An acidic, partly greasy helical surface poses a double problem: a binder has to cover exposed hydrocarbon while leaving the neighbouring carboxylates with water or a polar partner. The site here was such a surface on a kinesin light chain from Rotaria socialis, and the binder was a nanobody. All structures and binding effects described here were predicted, and none was measured.

Target sequence: MGEYSKALEFQEKSLQIRQRILLTTHPDLAESYSSIGVIYNEMGEYSKALEFQEKSLEIRKKALPPTHPDLAESYNNIAVIYHNMKEYSKELTNYQRAVEIGKRSLPSNHPNIQQWENALESAKKNFK

Starting nanobody: QVQLVESGGGSVQPGGSLRLSCVVSGYTDGIYFMGWFRQVPGKGLEWVSGIRVRSGSAYYADSVKGRFTISQDNAKNTVYLQMNSLKPEDTAMYYCAALYVDPETGKYKVYWGKGTQVTVSS

This is the structural model for those sequences.
Amino acid sequence: MGEYSKALEFQEKSLQIRQRILLTTHPDLAESYSSIGVIYNEMGEYSKALEFQEKSLEIRKKALPPTHPDLAESYNNIAVIYHNMKEYSKELTNYQRAVEIGKRSLPSNHPNIQQWENALESAKKNFK
Amino acid sequence: QVQLVESGGGSVQPGGSLRLSCVVSGYTDGIYFMGWFRQVPGKGLEWVSGIRVRSGSAYYADSVKGRFTISQDNAKNTVYLQMNSLKPEDTAMYYCAALYVDPETGKYKVYWGKGTQVTVSS
Repeated sequence: MGEYSKALEFQEKSLQIRQRILLTTHPDLAESYSSIGVIYNEMGEYSKALEFQEKSLEIRKKALPPTHPDLAESYNNIAVIYHNMKEYSKELTNYQRAVEIGKRSLPSNHPNIQQWENALESAKKNFK
Repeated sequence: QVQLVESGGGSVQPGGSLRLSCVVSGYTDGIYFMGWFRQVPGKGLEWVSGIRVRSGSAYYADSVKGRFTISQDNAKNTVYLQMNSLKPEDTAMYYCAALYVDPETGKYKVYWGKGTQVTVSS
């Protein structure tokens, strides 16, 4: 086997390893759990929705910096579930966390920041 | 508008195999995650398996791990669930679901198929 064939073999193995890491990384697992949580929330199965969103959040907390925007997304998703459960104090707390993290990690004109701020303001009105 | 059509359900003996298909049509560019859920009458939905559309990463509930395999064929807009070593406990209506993000509003939307029945009995 020539040196070119060995170089190609190394590149193919490297690609397989990267694909496996991508497929098994904690962030990908966290996003999959979050997607399951969103689906359960849309079905009105809020207890299961929270279970999967909390699984996602725990992975993200261990794998990501504390200011990572995926953490803000997790808190937003949890807040949405608490809103649907009429647990407005918990809704408010989670929206506050999402906005705080998002402002530290995203540009100020990011659409998610505005969306989360609007949700926080709405939650404050319901809490009054 | 996104539509999901499941097929491949049926009746098998314990230990048998079935392959479910979920064909996706419509505007699919915003679909990030697809999954299979099942429901026994009178019980809640149980998540079975999911796949991230972009990466192809596959995930499984503990109850089916090692027996079921989810896969996708992007050229056919189809997701498959290969179900091996089937048990009576796998008897349920199986639903395909797709998680979509609306590009205009940024809101999530879930699309469901009508389901396909799987029955495993002696």

Numbering runs sequentially along each chain, without an antibody scheme. Each mutant was compared with the baseline, the best design up to that point. Replacements always refer to the binder.

## Mutant 1: F33M/R52G/S55N

Phe33 in CDR1 lay against target Ser32, Ser35, Ile36 and Ile39. In CDR2, Arg52 formed salt bridges with target Asp28 and Glu31, while Ser55 had no stable partner. The predicted hold on the target became far looser. No reliable pose emerged, and the loss could not be assigned to any one replacement.

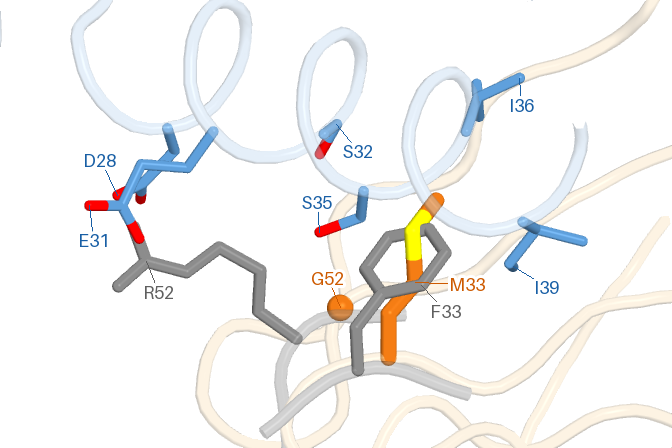
F33M and R52G near target Asp28, Glu31, Ile36 and Ile39, with old side chains gray, new ones orange and target residues blue. Dashes in these pictures mark polar contacts in a single prediction; the description keeps to bonds found in a majority of the models.

## Mutant 2: K107R

Lys107 in CDR3 made no lasting contact with the target. With K107R, the binder was predicted to bind much as before. Arginine found no partner either and kept the same charge, which probably explains the indifference.

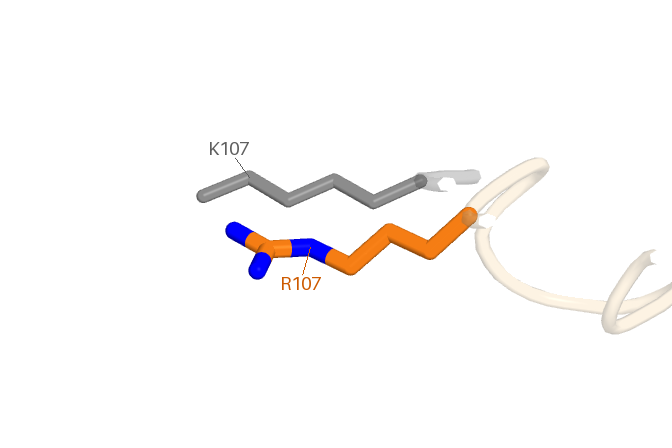
K107R, with no target residue near enough to draw.

## Mutant 3: Y59G

Tyr59 in CDR2 rested on target Asp28, Leu29 and Ser32. Under Y59G, computed affinity held steady. Glycine lost those contacts, but binder Ser57 settled against Asp28, perhaps compensating. The baseline kept its tyrosine.

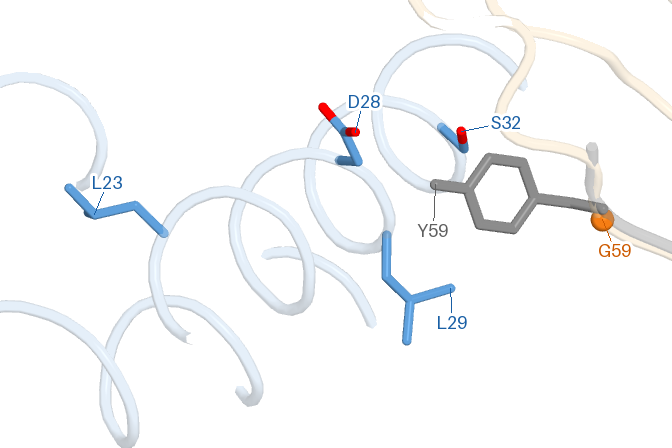
Y59G beside target Asp28, Leu29 and Ser32.

## Mutant 4: S55G/G56R/Y59K

Of these CDR2 residues, only Tyr59 steadily touched the target, at Asp28, Leu29 and Ser32. Swapped into the baseline, the replacements severely impaired predicted binding. The complex could not be modelled convincingly. Added positive charge was apparently not enough to suit this acidic region.

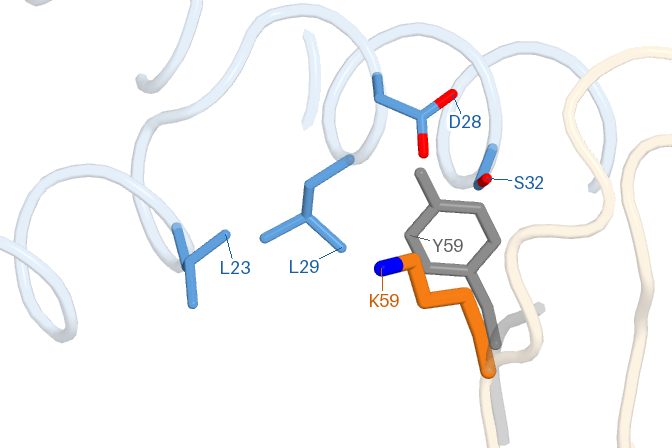
Y59K beside target Asp28, Leu29 and Ser32.

## Mutant 5: F33W/S57V/L99F

Phe33 covered target Ser32, Ser35, Ile36 and Ile39, Ser57 grazed Asp28, and Leu99 in CDR3 met Ser35 and Val38. The modelled grip was much looser, with no dependable pose. Larger side chains at both 33 and 99 may have crowded the helix, although neither was tested alone.

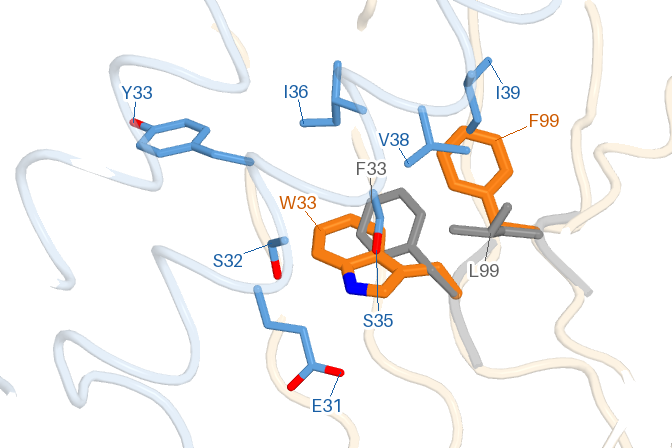
F33W and L99F laid onto the earlier design's pose, near target Ser35, Ile36, Val38 and Ile39.

## Mutant 6: R52T/K107R/K109R

Arg52 paired with target Asp28 and Glu31, whereas both CDR3 lysines lacked steady contacts. This mutant was expected to bind about as avidly as the baseline and was not kept. Thr52 only brushed Asp28 and Ser32, and the arginines stayed unengaged. However, binder Tyr32 reached Glu31 and Ser55 hydrogen-bonded to Asp28, suggesting that neighbours could stand in for the salt bridges.

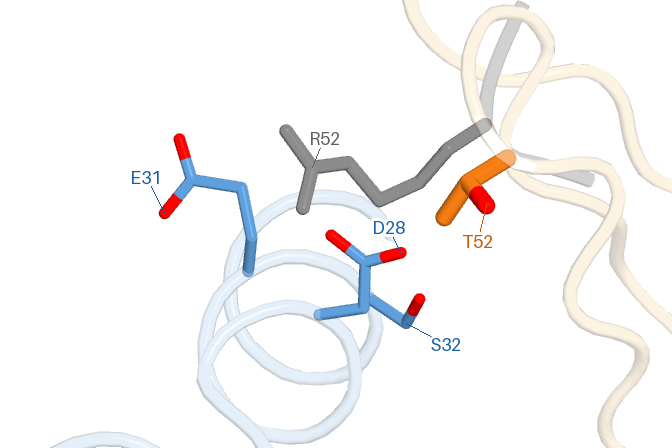
R52T facing target Asp28, Glu31 and Ser32.

## Mutant 7: S55Y/A97E/Y108W

Ser55 and CDR3 Ala97 had no regular partners, while Tyr108 leaned on target Val38 and hydrogen-bonded to Glu73. Predicted affinity fell steeply, and no credible pose remained. Extra bulk or a new carboxylate near an acidic surface could have been responsible.

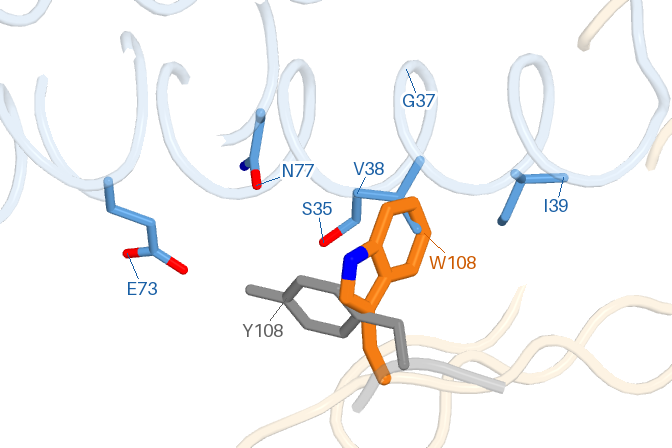
Y108W laid onto the earlier design's pose, near target Val38, Glu73 and Asn77.

## Mutant 8: V110A

Val110 in CDR3 sat against target Ile39 and Glu42. V110A boosted predicted binding, and this mutant became the baseline. Alanine kept both contacts. In the framework, Trp112 traded target Ile39 for Glu42, and Leu45 gained target Glu45. The smaller side chain probably let this part of the binder settle more comfortably.

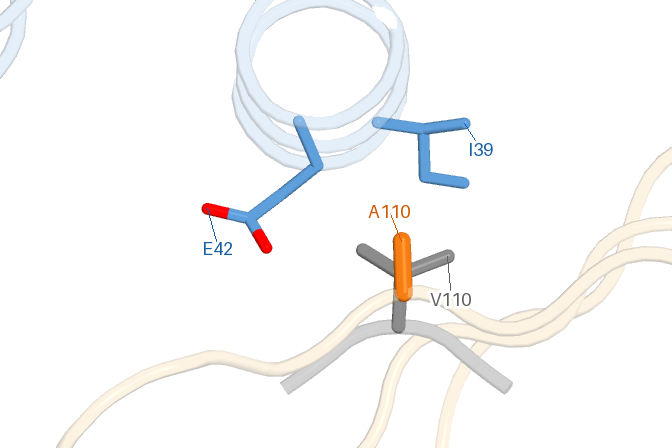
V110A against target Ile39 and Glu42.

## Mutant 9: F33Y

Phe33 still contacted target Ser32, Ser35, Ile36 and Ile39. Adding a hydroxyl greatly loosened the computed hold, leaving no trustworthy pose. The hydroxyl may have lacked room or a partner among this baseline's surrounding residues.

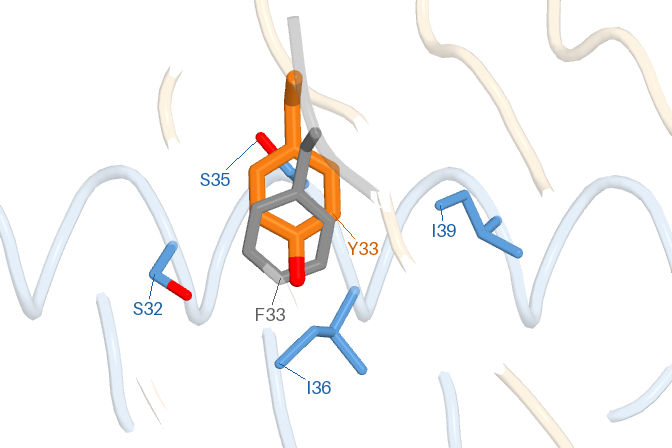
F33Y near target Ser32, Ser35, Ile36 and Ile39.

## Mutant 10: A110L

Ala110 nestled against target Ile39 and Glu42. With A110L, the binder was predicted to bind far less avidly and could not be placed reliably. Alanine had beaten valine and leucine fared badly, pointing to limited space here.

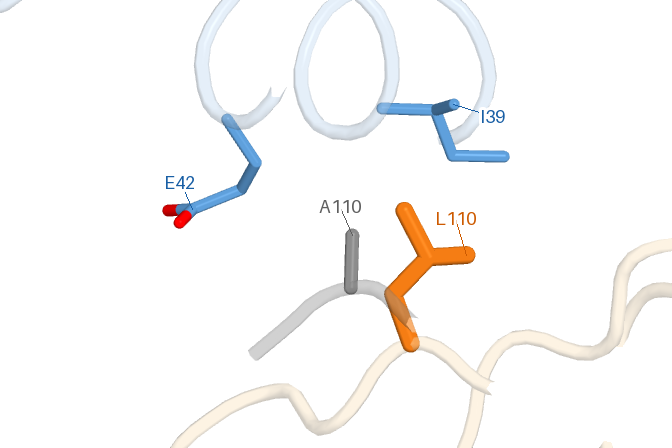
A110L against target Ile39 and Glu42.

## Mutant 11: S57N/L99Y/Y108M

Ser57 had no steady contact, Leu99 touched target Ser35, Val38 and Ile39, and Tyr108 met Val38 and Glu73. Modelled affinity dropped sharply, without a convincing pose. Methionine could not reproduce the hydrogen bond to Glu73, and tyrosine may have been too large at 99, but their effects were not separated.

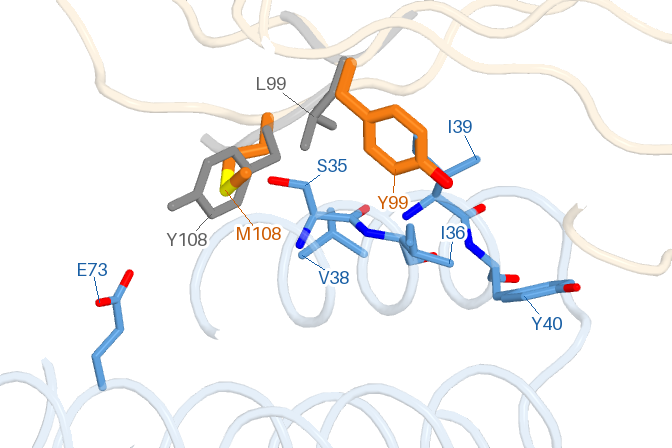
Y108M and L99Y laid onto the earlier design's pose, near target Val38, Ile39 and Glu73.

## Mutant 12: R52Y

In this baseline, Arg52 formed a salt bridge with target Glu31. R52Y badly impaired predicted binding, and the pose became uncertain. Since threonine had been tolerated in mutant 6, the rigid ring was a likelier cause than the lost charge.

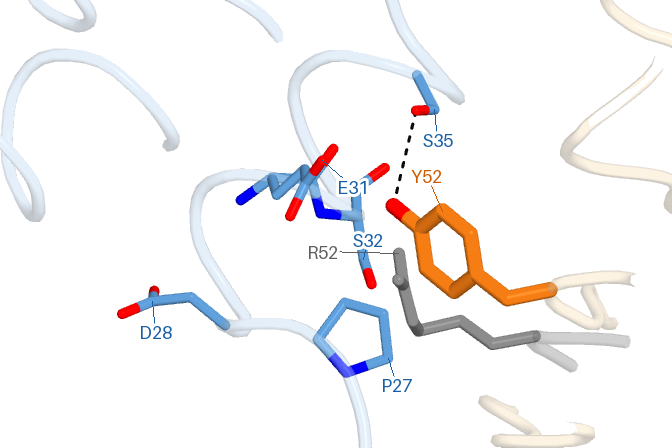
R52Y near target Asp28, Glu31 and Ser32.

## Mutant 13: Y59R

Tyr59 lay on target Leu29 and Ser32. The predicted hold was far looser with arginine, and no clear pose was found. Glycine had been tolerated earlier and lysine had appeared in a much weaker mutant, so a long cation beside Leu29 seemed worse than an empty space.

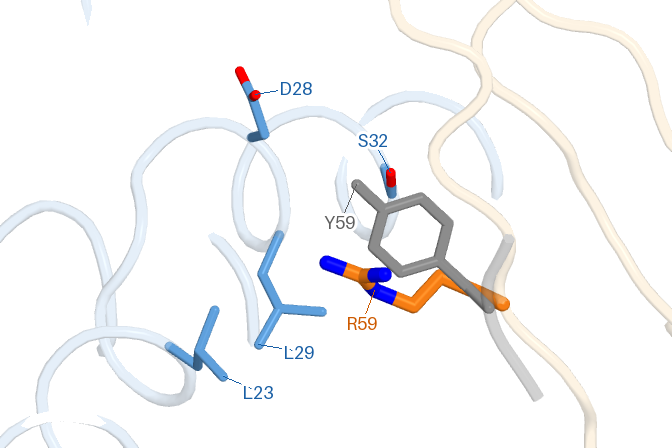
Y59R beside target Asp28, Leu29 and Ser32.

## Mutant 14: Y32I

Binder Tyr32 in CDR1 only skimmed target Glu31 and Ser35. With Y32I, the binder was expected to bind more avidly, and the replacement was carried forward. Isoleucine itself hardly reached Ser35. Arg52, however, gained hydrogen bonds to Ser35 and the Glu31 backbone, and Ser57 gained one to Asp28. The benefit was probably indirect, with removal of the ring letting CDR2 seat better.

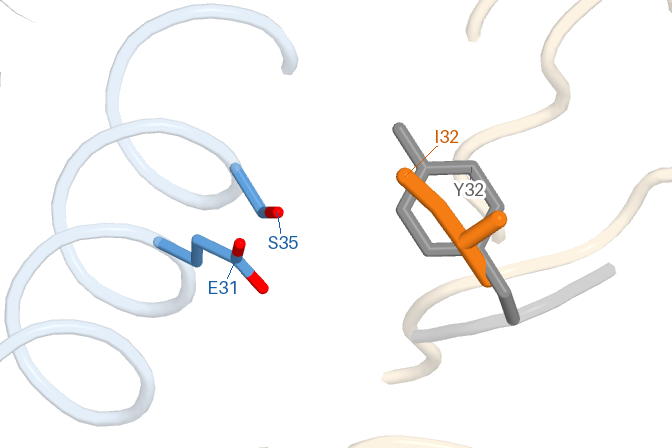
Y32I near target Glu31 and Ser35.

## Mutant 15: F33Y/R52L/Y108K

Phe33 covered its usual target patch, Arg52 bonded to Glu31, Ser32 and Ser35, and Tyr108 contacted Val38 and Glu73. Computed affinity went up, and all three replacements entered the baseline.

Tyr33 kept phenylalanine's contacts, Leu52 rested on Asp28 and Glu31, and Lys108 formed a salt bridge with Glu73 while still touching Val38. Binder Ser55 hydrogen-bonded to Asp28, Ser57 pressed against it, and Tyr59 bonded to the Leu29 backbone. No single replacement could be credited. F33Y had fared badly alone, so the smaller residues now at 32 and 52 may have made room for it.

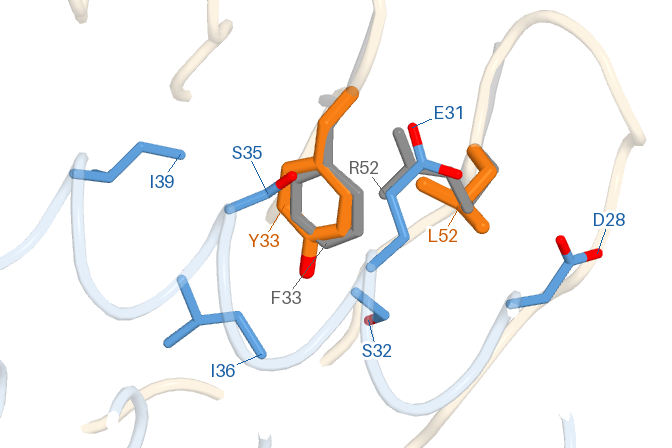
F33Y and R52L near target Asp28, Glu31, Ser35 and Ile39.

## Mutant 16: Y33P/S55T/L99I

Tyr33 spanned target Ser32, Ser35, Ile36 and Ile39, Ser55 bonded to Asp28, and Leu99 touched Ser35, Val38 and Ile39. These replacements heavily impaired modelled binding, and no reliable pose survived. Proline removed a broad ring and constrained the backbone, a plausible cause, though the two beta-branched residues may have contributed.

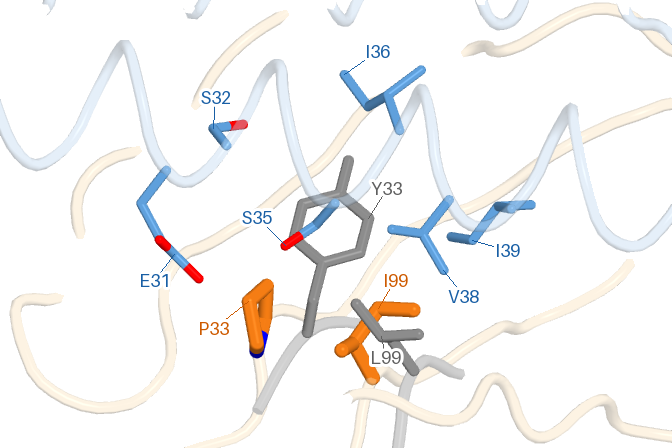
L99I and Y33P near target Ser35, Ile36, Val38 and Ile39.

## Mutant 17: K109R

Lys109 in CDR3 just brushed target Glu42. The predicted hold was neither tighter nor looser with arginine, which stayed equally peripheral. The baseline was retained.

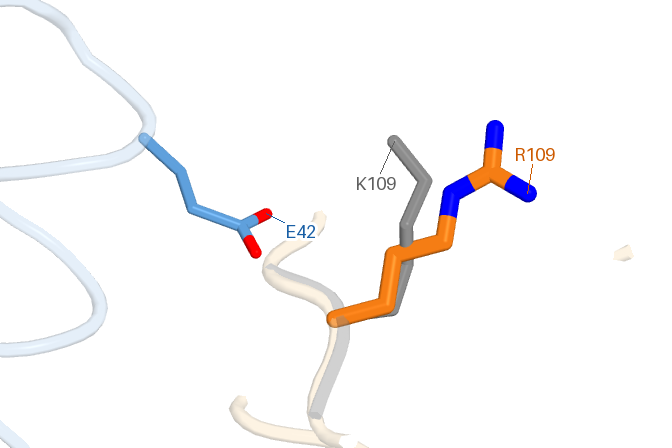
K109R near target Glu42.

## What the predictions favored

The best design was mutant 15, carrying Y32I/F33Y/R52L/Y108K/V110A. It had a confidently modelled interface and was predicted to bind far better than the starting nanobody.

Final sequence: QVQLVESGGGSVQPGGSLRLSCVVSGYTDGIIYMGWFRQVPGKGLEWVSGILVRSGSAYYADSVKGRFTISQDNAKNTVYLQMNSLKPEDTAMYYCAALYVDPETGKKKAYWGKGTQVTVSS

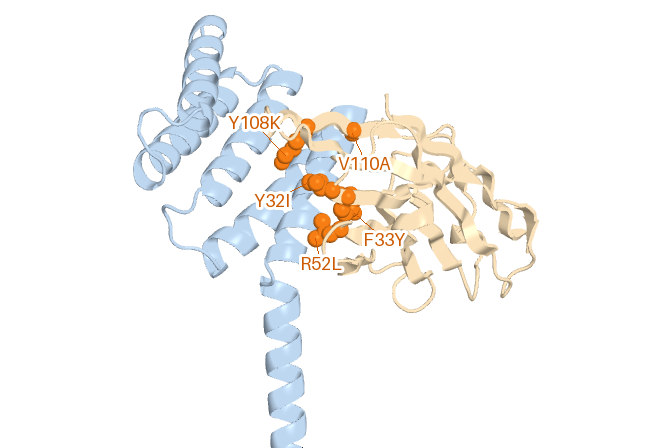
The final complex, with the target pale blue, the binder pale orange and side chains that differ from the start as orange spheres.

The predictions favored hydrophobic cover over target Ile36, Val38, Ile39, Tyr40 and Met43. This came from a six-membered ring at binder position 33, Leu99, and framework Phe37, Leu45, Trp47 and Trp112. The framework residues were never varied, and the backbones of Leu45 and Trp47 also hydrogen-bonded to Tyr40.

At the acidic edges, the favored design placed Ser55 and Ser57 by target Asp28 and offered Lys108 to Glu73, although these contributions were not isolated. Position 52 did not need a charge when its neighbours supplied polar contacts. Alanine was preferred at 110, and isoleucine over tyrosine at 32.

The predictions argued against bulk at 110, tyrosine at 52, arginine at 59 and, less directly, aromatics at 99. Exchanging lysine for arginine at 107 or 109 gained nothing. Tyrosine at 33 was favored only in the company of other replacements.